Tuning a minibinder against a transglycosylase SLT domain protein

The target is a transglycosylase SLT domain-containing protein from Alphaproteobacteria.

Target sequence: MPVYLLRWGALALALFTVGCGSSDRMPRNTEDICAIYQDNPHWRRAVAQARDKWGAPEEVKMAIIWRESSFRAEARPPRTYTPGIPTGRVSSAYGYSQAIDGTWDWYEKDTGHSGDRDEFEDAIDFVGWYMAKTRRANGVAMNDAYNQYLNYHEGHAGYRRGDWRNKAWLMRAAAQVQAQADRYRLQASRCRA

Starting binder sequence: MASSDDSEDEAEEALFRLFWAANDAEQRGDEELERLIFAAIMELRSKVGLSDEEFIDFVRSTQ

Backbone model:
Amino acid sequence: MPVYLLRWGALALALFTVGCGSSDRMPRNTEDICAIYQDNPHWRRAVAQARDKWGAPEEVKMAIIWRESSFRAEARPPRTYTPGIPTGRVSSAYGYSQAIDGTWDWYEKDTGHSGDRDEFEDAIDFVGWYMAKTRRANGVAMNDAYNQYLNYHEGHAGYRRGDWRNKAWLMRAAAQVQAQADRYRLQASRCRA
Amino acid sequence: MASSDDSEDEAEEALFRLFWAANDAEQRGDEELERLIFAAIMELRSKVGLSDEEFIDFVRSTQ
Repeated sequence: MPVYLLRWGALALALFTVGCGSSDRMPRNTEDICAIYQDNPHWRRAVAQARDKWGAPEEVKMAIIWRESSFRAEARPPRTYTPGIPTGRVSSAYGYSQAIDGTWDWYEKDTGHSGDRDEFEDAIDFVGWYMAKTRRANGVAMNDAYNQYLNYHEGHAGYRRGDWRNKAWLMRAAAQVQAQADRYRLQASRCRA
Repeated sequence: MASSDDSEDEAEEALFRLFWAANDAEQRGDEELERLIFAAIMELRSKVGLSDEEFIDFVRSTQ
């Protein structure tokens, strides 16, 4: 057997093992948390670990991810266009959590963890961490998905300024996040063991 | 009254779905489809009365 075939075979295996995070699947049904976990069973363990670390309930973290990216690993904000010409993106948001660069850098510095926004385990830990910061900064209960989402969208200072009270669409979005968290909580109690 | 709020909720949900469809087209490298979907987003946004600034705020978290 030619030596170059062995070298190519070894190279292919190395490339395959380097991309081990690529085994995650886009959930087929994001309205059903049990179906989400059936598509990616290791996600439930990551959600539980973040819950235990930060006191952040499963259903709230998952509802935030649902709203921010619909569980898309490489989600990006829309580009801006001048007619016919892309001009940039509206923010540095990226991945499952749509964390922006500055907030992701804060998370990594505060925790000492080096993570990736397109890795679910890192993204769900970030959401839990941010929720704990929200409780610390603004006194929002960890199961209060409505106000947790308002803080997530506006930032802690933005929430306190109160401009969100004039954004009817944002209050509707926060209500949807709370409703989705409530649905996920009920569903999660019924997932097959 | 209540139907107006339901109509805005439905239109915002449609904007959200189109936003993700455009994102998916971009990730596949389908620039023509991405532009067509973005044009539909801008038309729907205009019909529901979201300004450019409100739409940017709609799609952007600032943590």

Every structure here is computed rather than measured, as is every verdict on whether a change strengthens, weakens or maintains binding.

What does Q63→L do at the binder's C-terminal tip? The glutamine hydrogen-bonds to the backbone of the target's Q98 and I100 and rests against T103, Y130 and Y152. Computed binding goes down, and the variant has no reliable bound pose. Leucine's side chain cannot form hydrogen bonds, so this spot probably favors a polar group. The starting design remains the template, the best design so far and the base for the next variant.

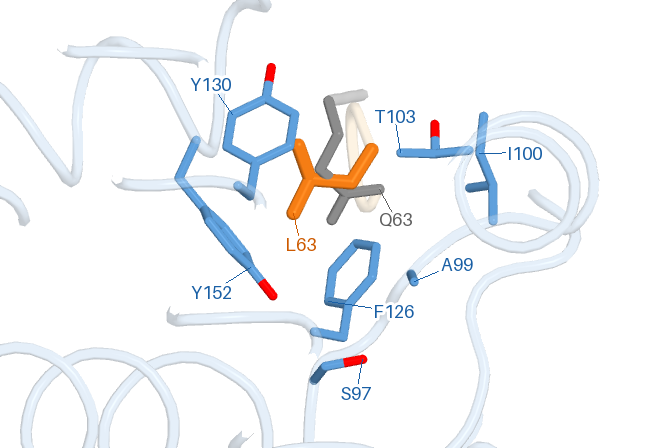
Q63→L near the target's I100, T103, Y130 and Y152, with the old side chain gray, the new one orange and target residues blue. Each close-up shows one of several predicted models, with close polar atoms joined by dashes; the discussion ignores those that don't recur across predictions.

How does E26→Q fare in the binder's first helix? The glutamate forms salt bridges with the target's R79 and R89. Computed binding drops, and the model cannot place the binder with confidence. Glutamine has nearly the same shape but no charge, which suggests that the charge is what counts beside these arginines.

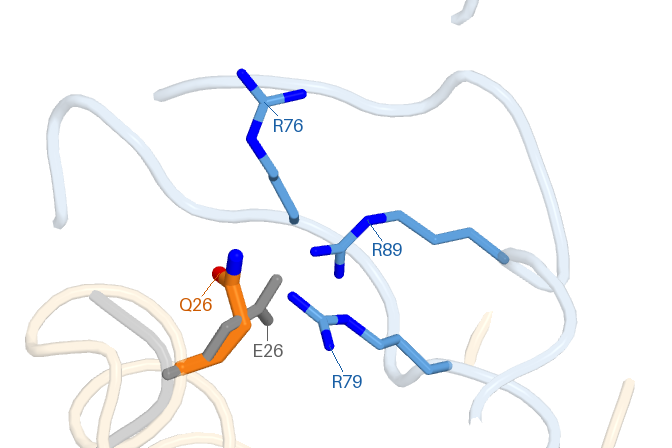
E26→Q beside the target's R76, R79 and R89.

What about W20→F together with N23→F? In the first helix, W20 lies against the target's E68, S69, R72 and A75, while N23 hydrogen-bonds to the backbone of R76. The pair lowers computed binding. With no dependable pose to inspect, the loss cannot be traced to either substitution.

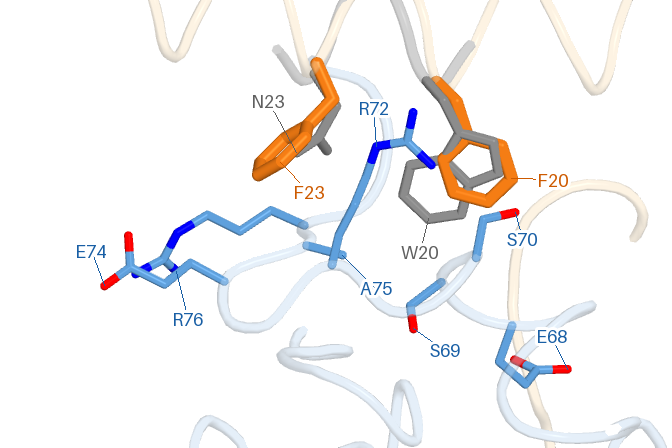
W20→F and N23→F with the target's E68, S69, R72, A75 and R76.

What happens with E12→D, W20→Q and E26→K? The binder's E12 touches the target's W169 and pairs with R172, W20 covers the patch around S69, and E26 pairs with R79 and R89. Down goes computed binding, with no clear docking arrangement. A lysine facing arginines is a plausible cause, though the shorter acid and the missing aromatic ring could also contribute.

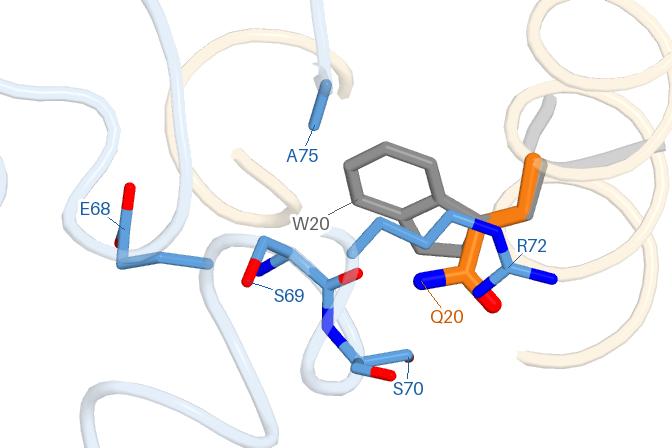
W20→Q, laid onto the earlier design's pose, near the target's E68, S69, R72 and A75.

And E26→P on its own? This again replaces the binder's partner for the target's R79 and R89. Computed binding falls, and the pose is uncertain. Proline removes the negative charge, as the other substitutions here did, and may also distort the helix.

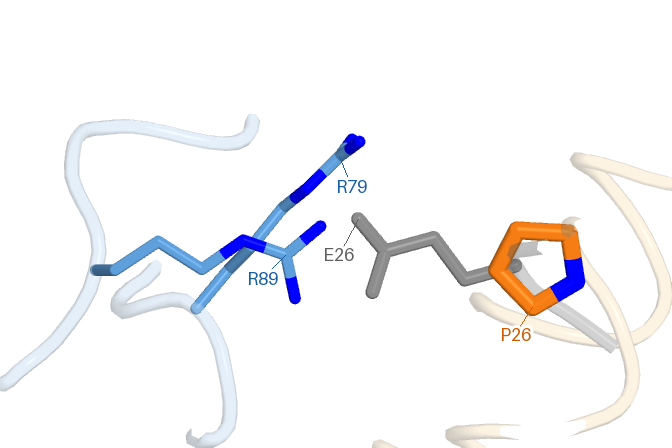
E26→P next to the target's R79 and R89.

How do W20→Q and Q27→H work as a pair? W20 sits on the target's E68, S69, R72 and A75, and Q27, further along the same helix, hydrogen-bonds to the backbone of E74. The variant goes down in computed binding and yields no trustworthy pose. Glutamine may cover the patch less well than a ring does, but the histidine's effect cannot be separated out.

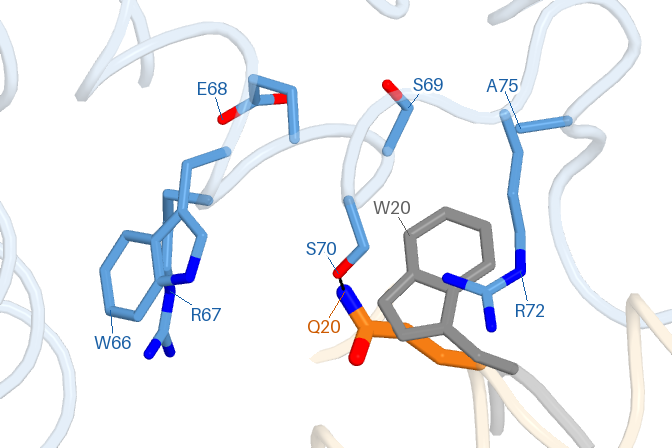
W20→Q among the target's R67, E68, S69, R72 and A75.

What comes of F58→Y and V59→L in the binder's third helix? F58 leans on the target's W169, and V59 on P78. Computed binding holds about level. The tyrosine keeps W169, reaches A173 and hydrogen-bonds to R67, while the leucine stays on P78. Both conservative swaps seem to fit, yet the extra contacts bring no clear gain, and the template is unchanged.

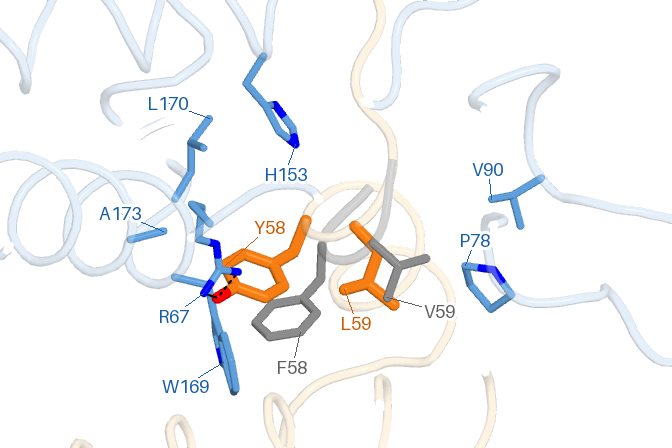
F58→Y and V59→L with the target's R67, P78, W169 and A173.

What if W20→F, D57→E and Q63→L come together? The binder's W20 lies by the target's S69 and R72, D57 pairs with K167 and touches W169, and Q63 bonds to the backbone of Q98 and I100. The result is lower computed binding, without a credible pose. Q63→L had that effect alone, so it may be enough to explain this one.

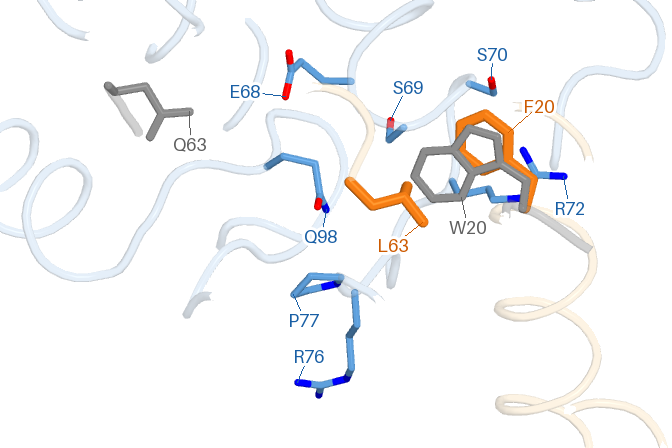
Q63→L and W20→F, laid onto the earlier design's pose, with the target's E68, S69, R72 and Q98.

Where do N23→Q, D24→T and Q63→M lead? The binder's N23 bonds to the backbone of the target's R76, D24 forms a salt bridge with R72, and Q63 bonds to Q98 and I100. Computed binding declines, and the binder's placement is unresolved. Losing the acid at 24 or the amide at 63 could each be costly, but this variant cannot distinguish them.

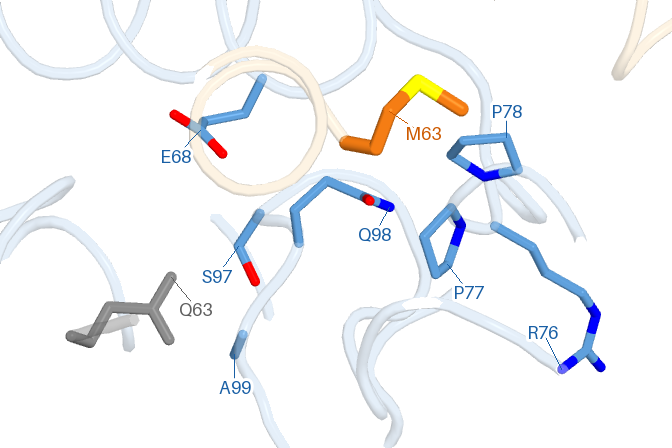
Q63→M, laid onto the earlier design's pose, near the target's S97, Q98 and A99.

What is the effect of E8→A, E12→L and W20→F? Both binder glutamates form salt bridges with the target's R172, and W20 rests on E68, S69, R72 and A75. Computed binding goes up, and this variant becomes the template. A8 and L12 now lie against R172, L12 also reaches A173, and F20 covers E68, S69, S70 and R72. Elsewhere, the binder's D5 takes over the pairing with R172 and E13 pairs with R67. Nonpolar side chains may suit the arginine's hydrocarbon stem while another acid meets its charge, though no single substitution can claim the gain.

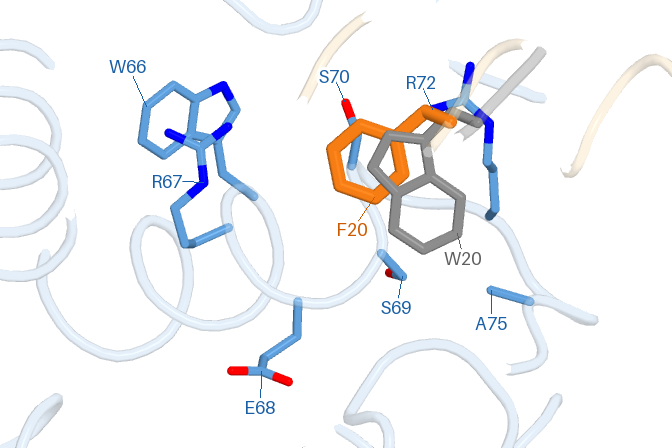
W20→F against the target's E68, S69, S70 and R72.

How does this template respond to F58→M and Q63→N? F58 contacts the target's W169, while Q63 now bonds to the backbone of I100 and touches T103 and Y130. Computed binding rises, and both substitutions are carried forward. M58 stays on W169, and N63 touches Y130 and hydrogen-bonds through its backbone to T103. The binder's D9 also meets R172. Unlike leucine or methionine, asparagine keeps the tip polar, but the contacts do not show which substitution helps.

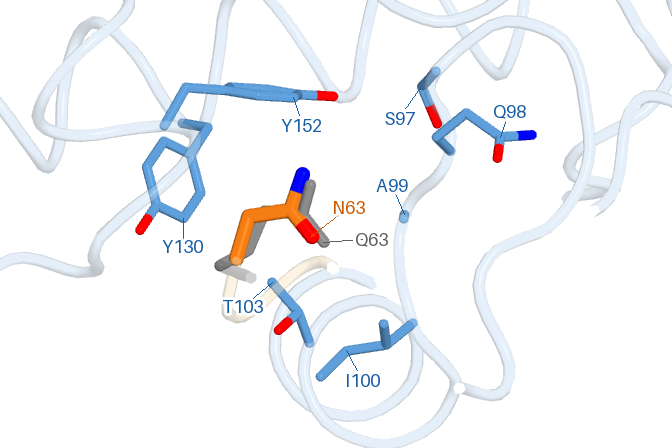
Q63→N near the target's I100, T103, Y130 and Y152.

What do F20→T and I56→E bring? The binder's F20 spans the target's E68, S69, S70 and R72, and I56, in the third helix, rests on V90. Computed binding goes down sharply. Threonine retains only R72, the glutamate hardly reaches V90, and the binder's E54 leaves W169. The likely cost is lost nonpolar packing, at either position or both.

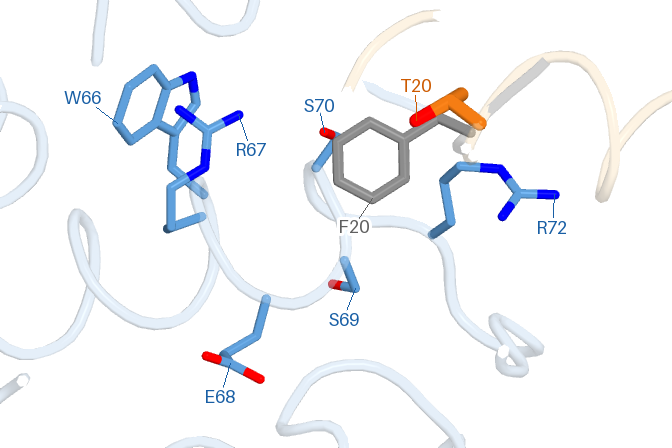
F20→T with the target's E68, S69, S70 and R72.

Does S61→G matter in the binder's tail? In the template, the serine only grazes the target's S91, A93, Q98 and I100. Computed binding goes up, so the glycine joins the template. It makes little contact itself, but neighboring T62 gains a backbone-to-backbone hydrogen bond with Q98, and the binder's F19 settles on R76 and P77, while contacts with Y81 and V90 are lost. Glycine's flexibility may let the tail lie more comfortably.

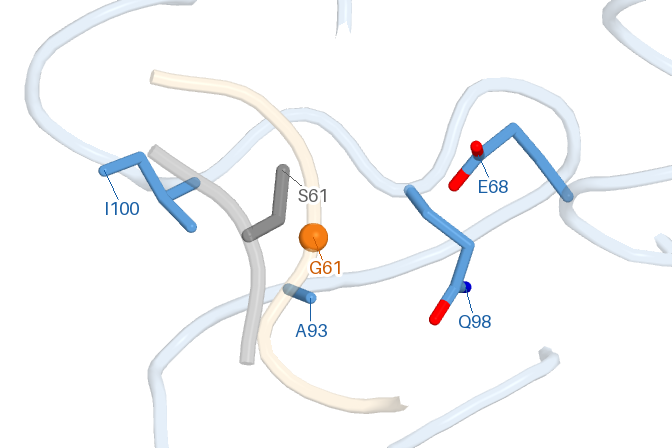
S61→G near the target's E68, A93, Q98 and I100.

What follows from E34→P, D57→S and R60→V? E34, in the binder's second helix, pairs with the target's R79. D57 pairs with K167, bonds to H153 and touches W169, and R60 bonds through its backbone to S91 while sitting near the like-charged K167. Computed binding takes a steep fall. P34 loses the salt bridge, S57 keeps just a hydrogen bond to K167, and V60 preserves the backbone bond. The missing acids are the likeliest causes, along with a proline in a helix.

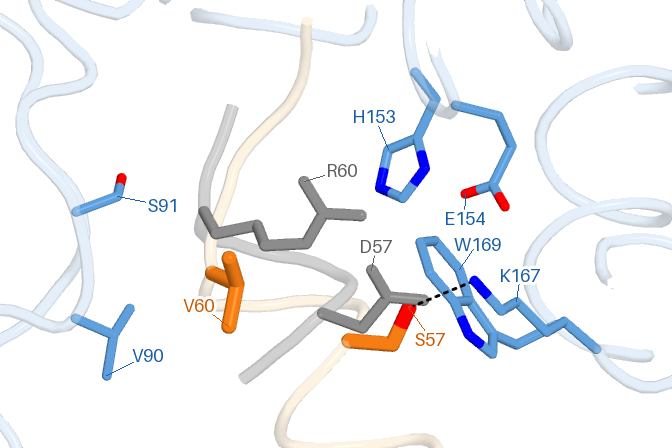
R60→V and D57→S with the target's S91, H153, K167 and W169.

How about D5→N, L12→D and D24→N? In the first helix, D5 pairs with the target's R172, L12 lies on R172 and A173, and D24 pairs with R72. Computed binding ends up far lower, and no convincing pose emerges. Neutralizing these aspartates while putting a short acid on a nonpolar contact probably weakens both ends of the helix's binding face.

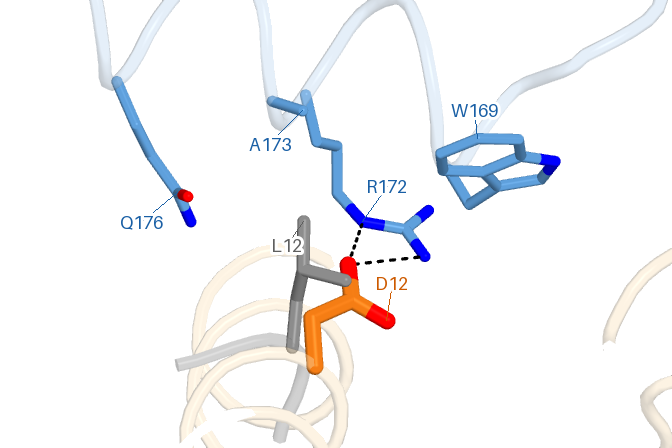
L12→D beside the target's W169, R172, A173 and Q176.

What changes with F16→I, Q27→H and M58→F? The binder's F16 touches the target's R67 and A173, Q27 bonds to the backbone of E74, and M58 contacts W169. Computed binding goes down by a wide margin. I16 keeps R67 but loses A173, H27 only brushes E74, and F58 still meets W169. Since earlier templates had phenylalanine at 58, positions 16 and 27 look the more likely causes, though undoing F58→M may add to the loss.

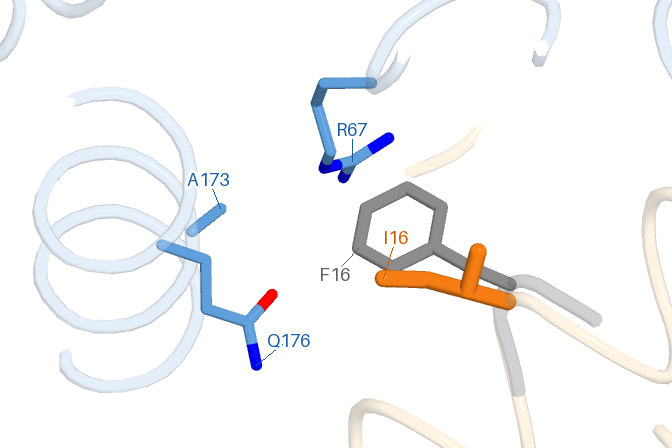
F16→I with the target's R67, A173 and Q176.

What does N23→F do alone? The binder's asparagine touches the target's A75 and hydrogen-bonds to the backbone of R76. Computed binding is essentially unchanged, and the template stays as it is. The ring spreads over R72, E74, A75 and R76, apparently making up for the lost bond. Phenylalanine is thus tolerated at both 20 and 23 here, so the earlier drop with that pair seems to depend on the rest of the sequence.

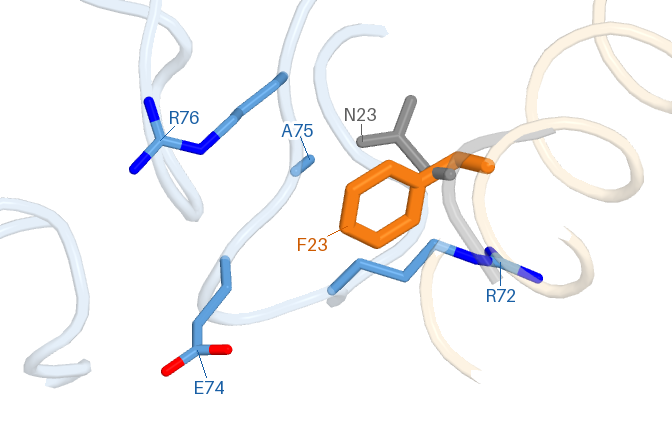
N23→F against the target's R72, E74, A75 and R76.

And what if N23→F comes with E13→S and T62→P? The binder's N23 bonds to the target's R76, E13 forms a salt bridge with R67, and T62 shares a backbone bond with Q98 while touching A99 and Y152. Computed binding climbs, and all three substitutions are kept. S13 hydrogen-bonds to Q176, F23 lies on R72, E74 and A75, and P62 nestles against E68, Q98 and Y152. N63 also gains a bond to the backbone of H153. As N23→F was neutral alone, the gain probably involves the serine or the proline, which may hold the tail in a useful shape.

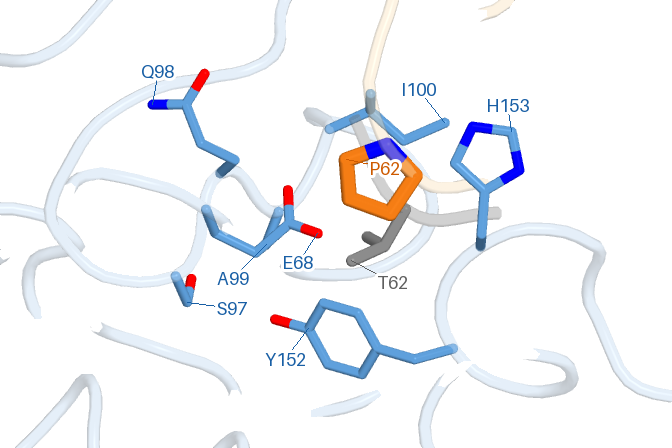
T62→P among the target's E68, Q98, Y152 and H153.

That variant is the best design overall, with a confidently modelled interface and computed binding far above that of the start. It carries E8→A, E12→L, E13→S, W20→F, N23→F, F58→M, S61→G, T62→P and Q63→N.

Final binder sequence: MASSDDSADEALSALFRLFFAAFDAEQRGDEELERLIFAAIMELRSKVGLSDEEFIDMVRGPN

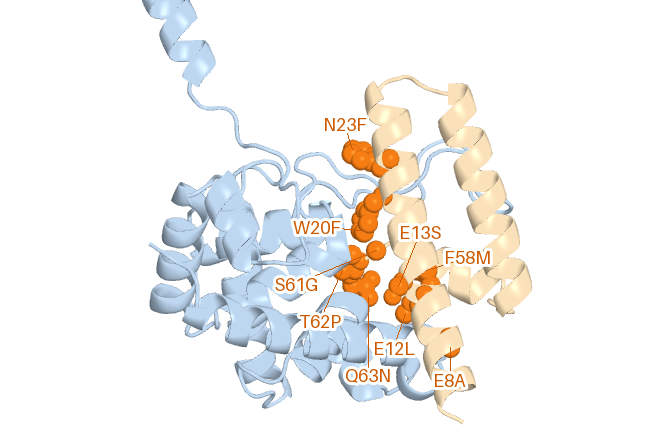
The whole final complex, with the target pale blue, the binder pale orange and the side chains that differ from the start as orange spheres.

For this target, the predictions favor a first helix that mixes nonpolar packing with well-placed acids. Small or aliphatic side chains at binder positions 8 and 12 lie against the target's R172, with a nearby aspartate supplying charge. Aromatic rings at 16 and 20 cover R67 and the stretch from E68 to R72, while 23 accepts either an amide or a ring. Acids at 24, 26, 34 and 57 face the target's R72, R89, R79 and K167 respectively, with the most direct evidence for E26.

Toward the C-terminus, the predictions favor nonpolar residues at binder positions 58 and 59 against the target's W169 and P78, glycine at 61, and a polar amide at 63, with proline fitting between them. They argue against removing the charge at 26 or putting leucine at 63. More tentatively, since these changes came in groups, they also disfavor losing the other acids that face basic residues, giving up the rings at 16 and 20, replacing Q27 with histidine, placing a short acid at 12 or a charge at 56, and adding proline within a helix.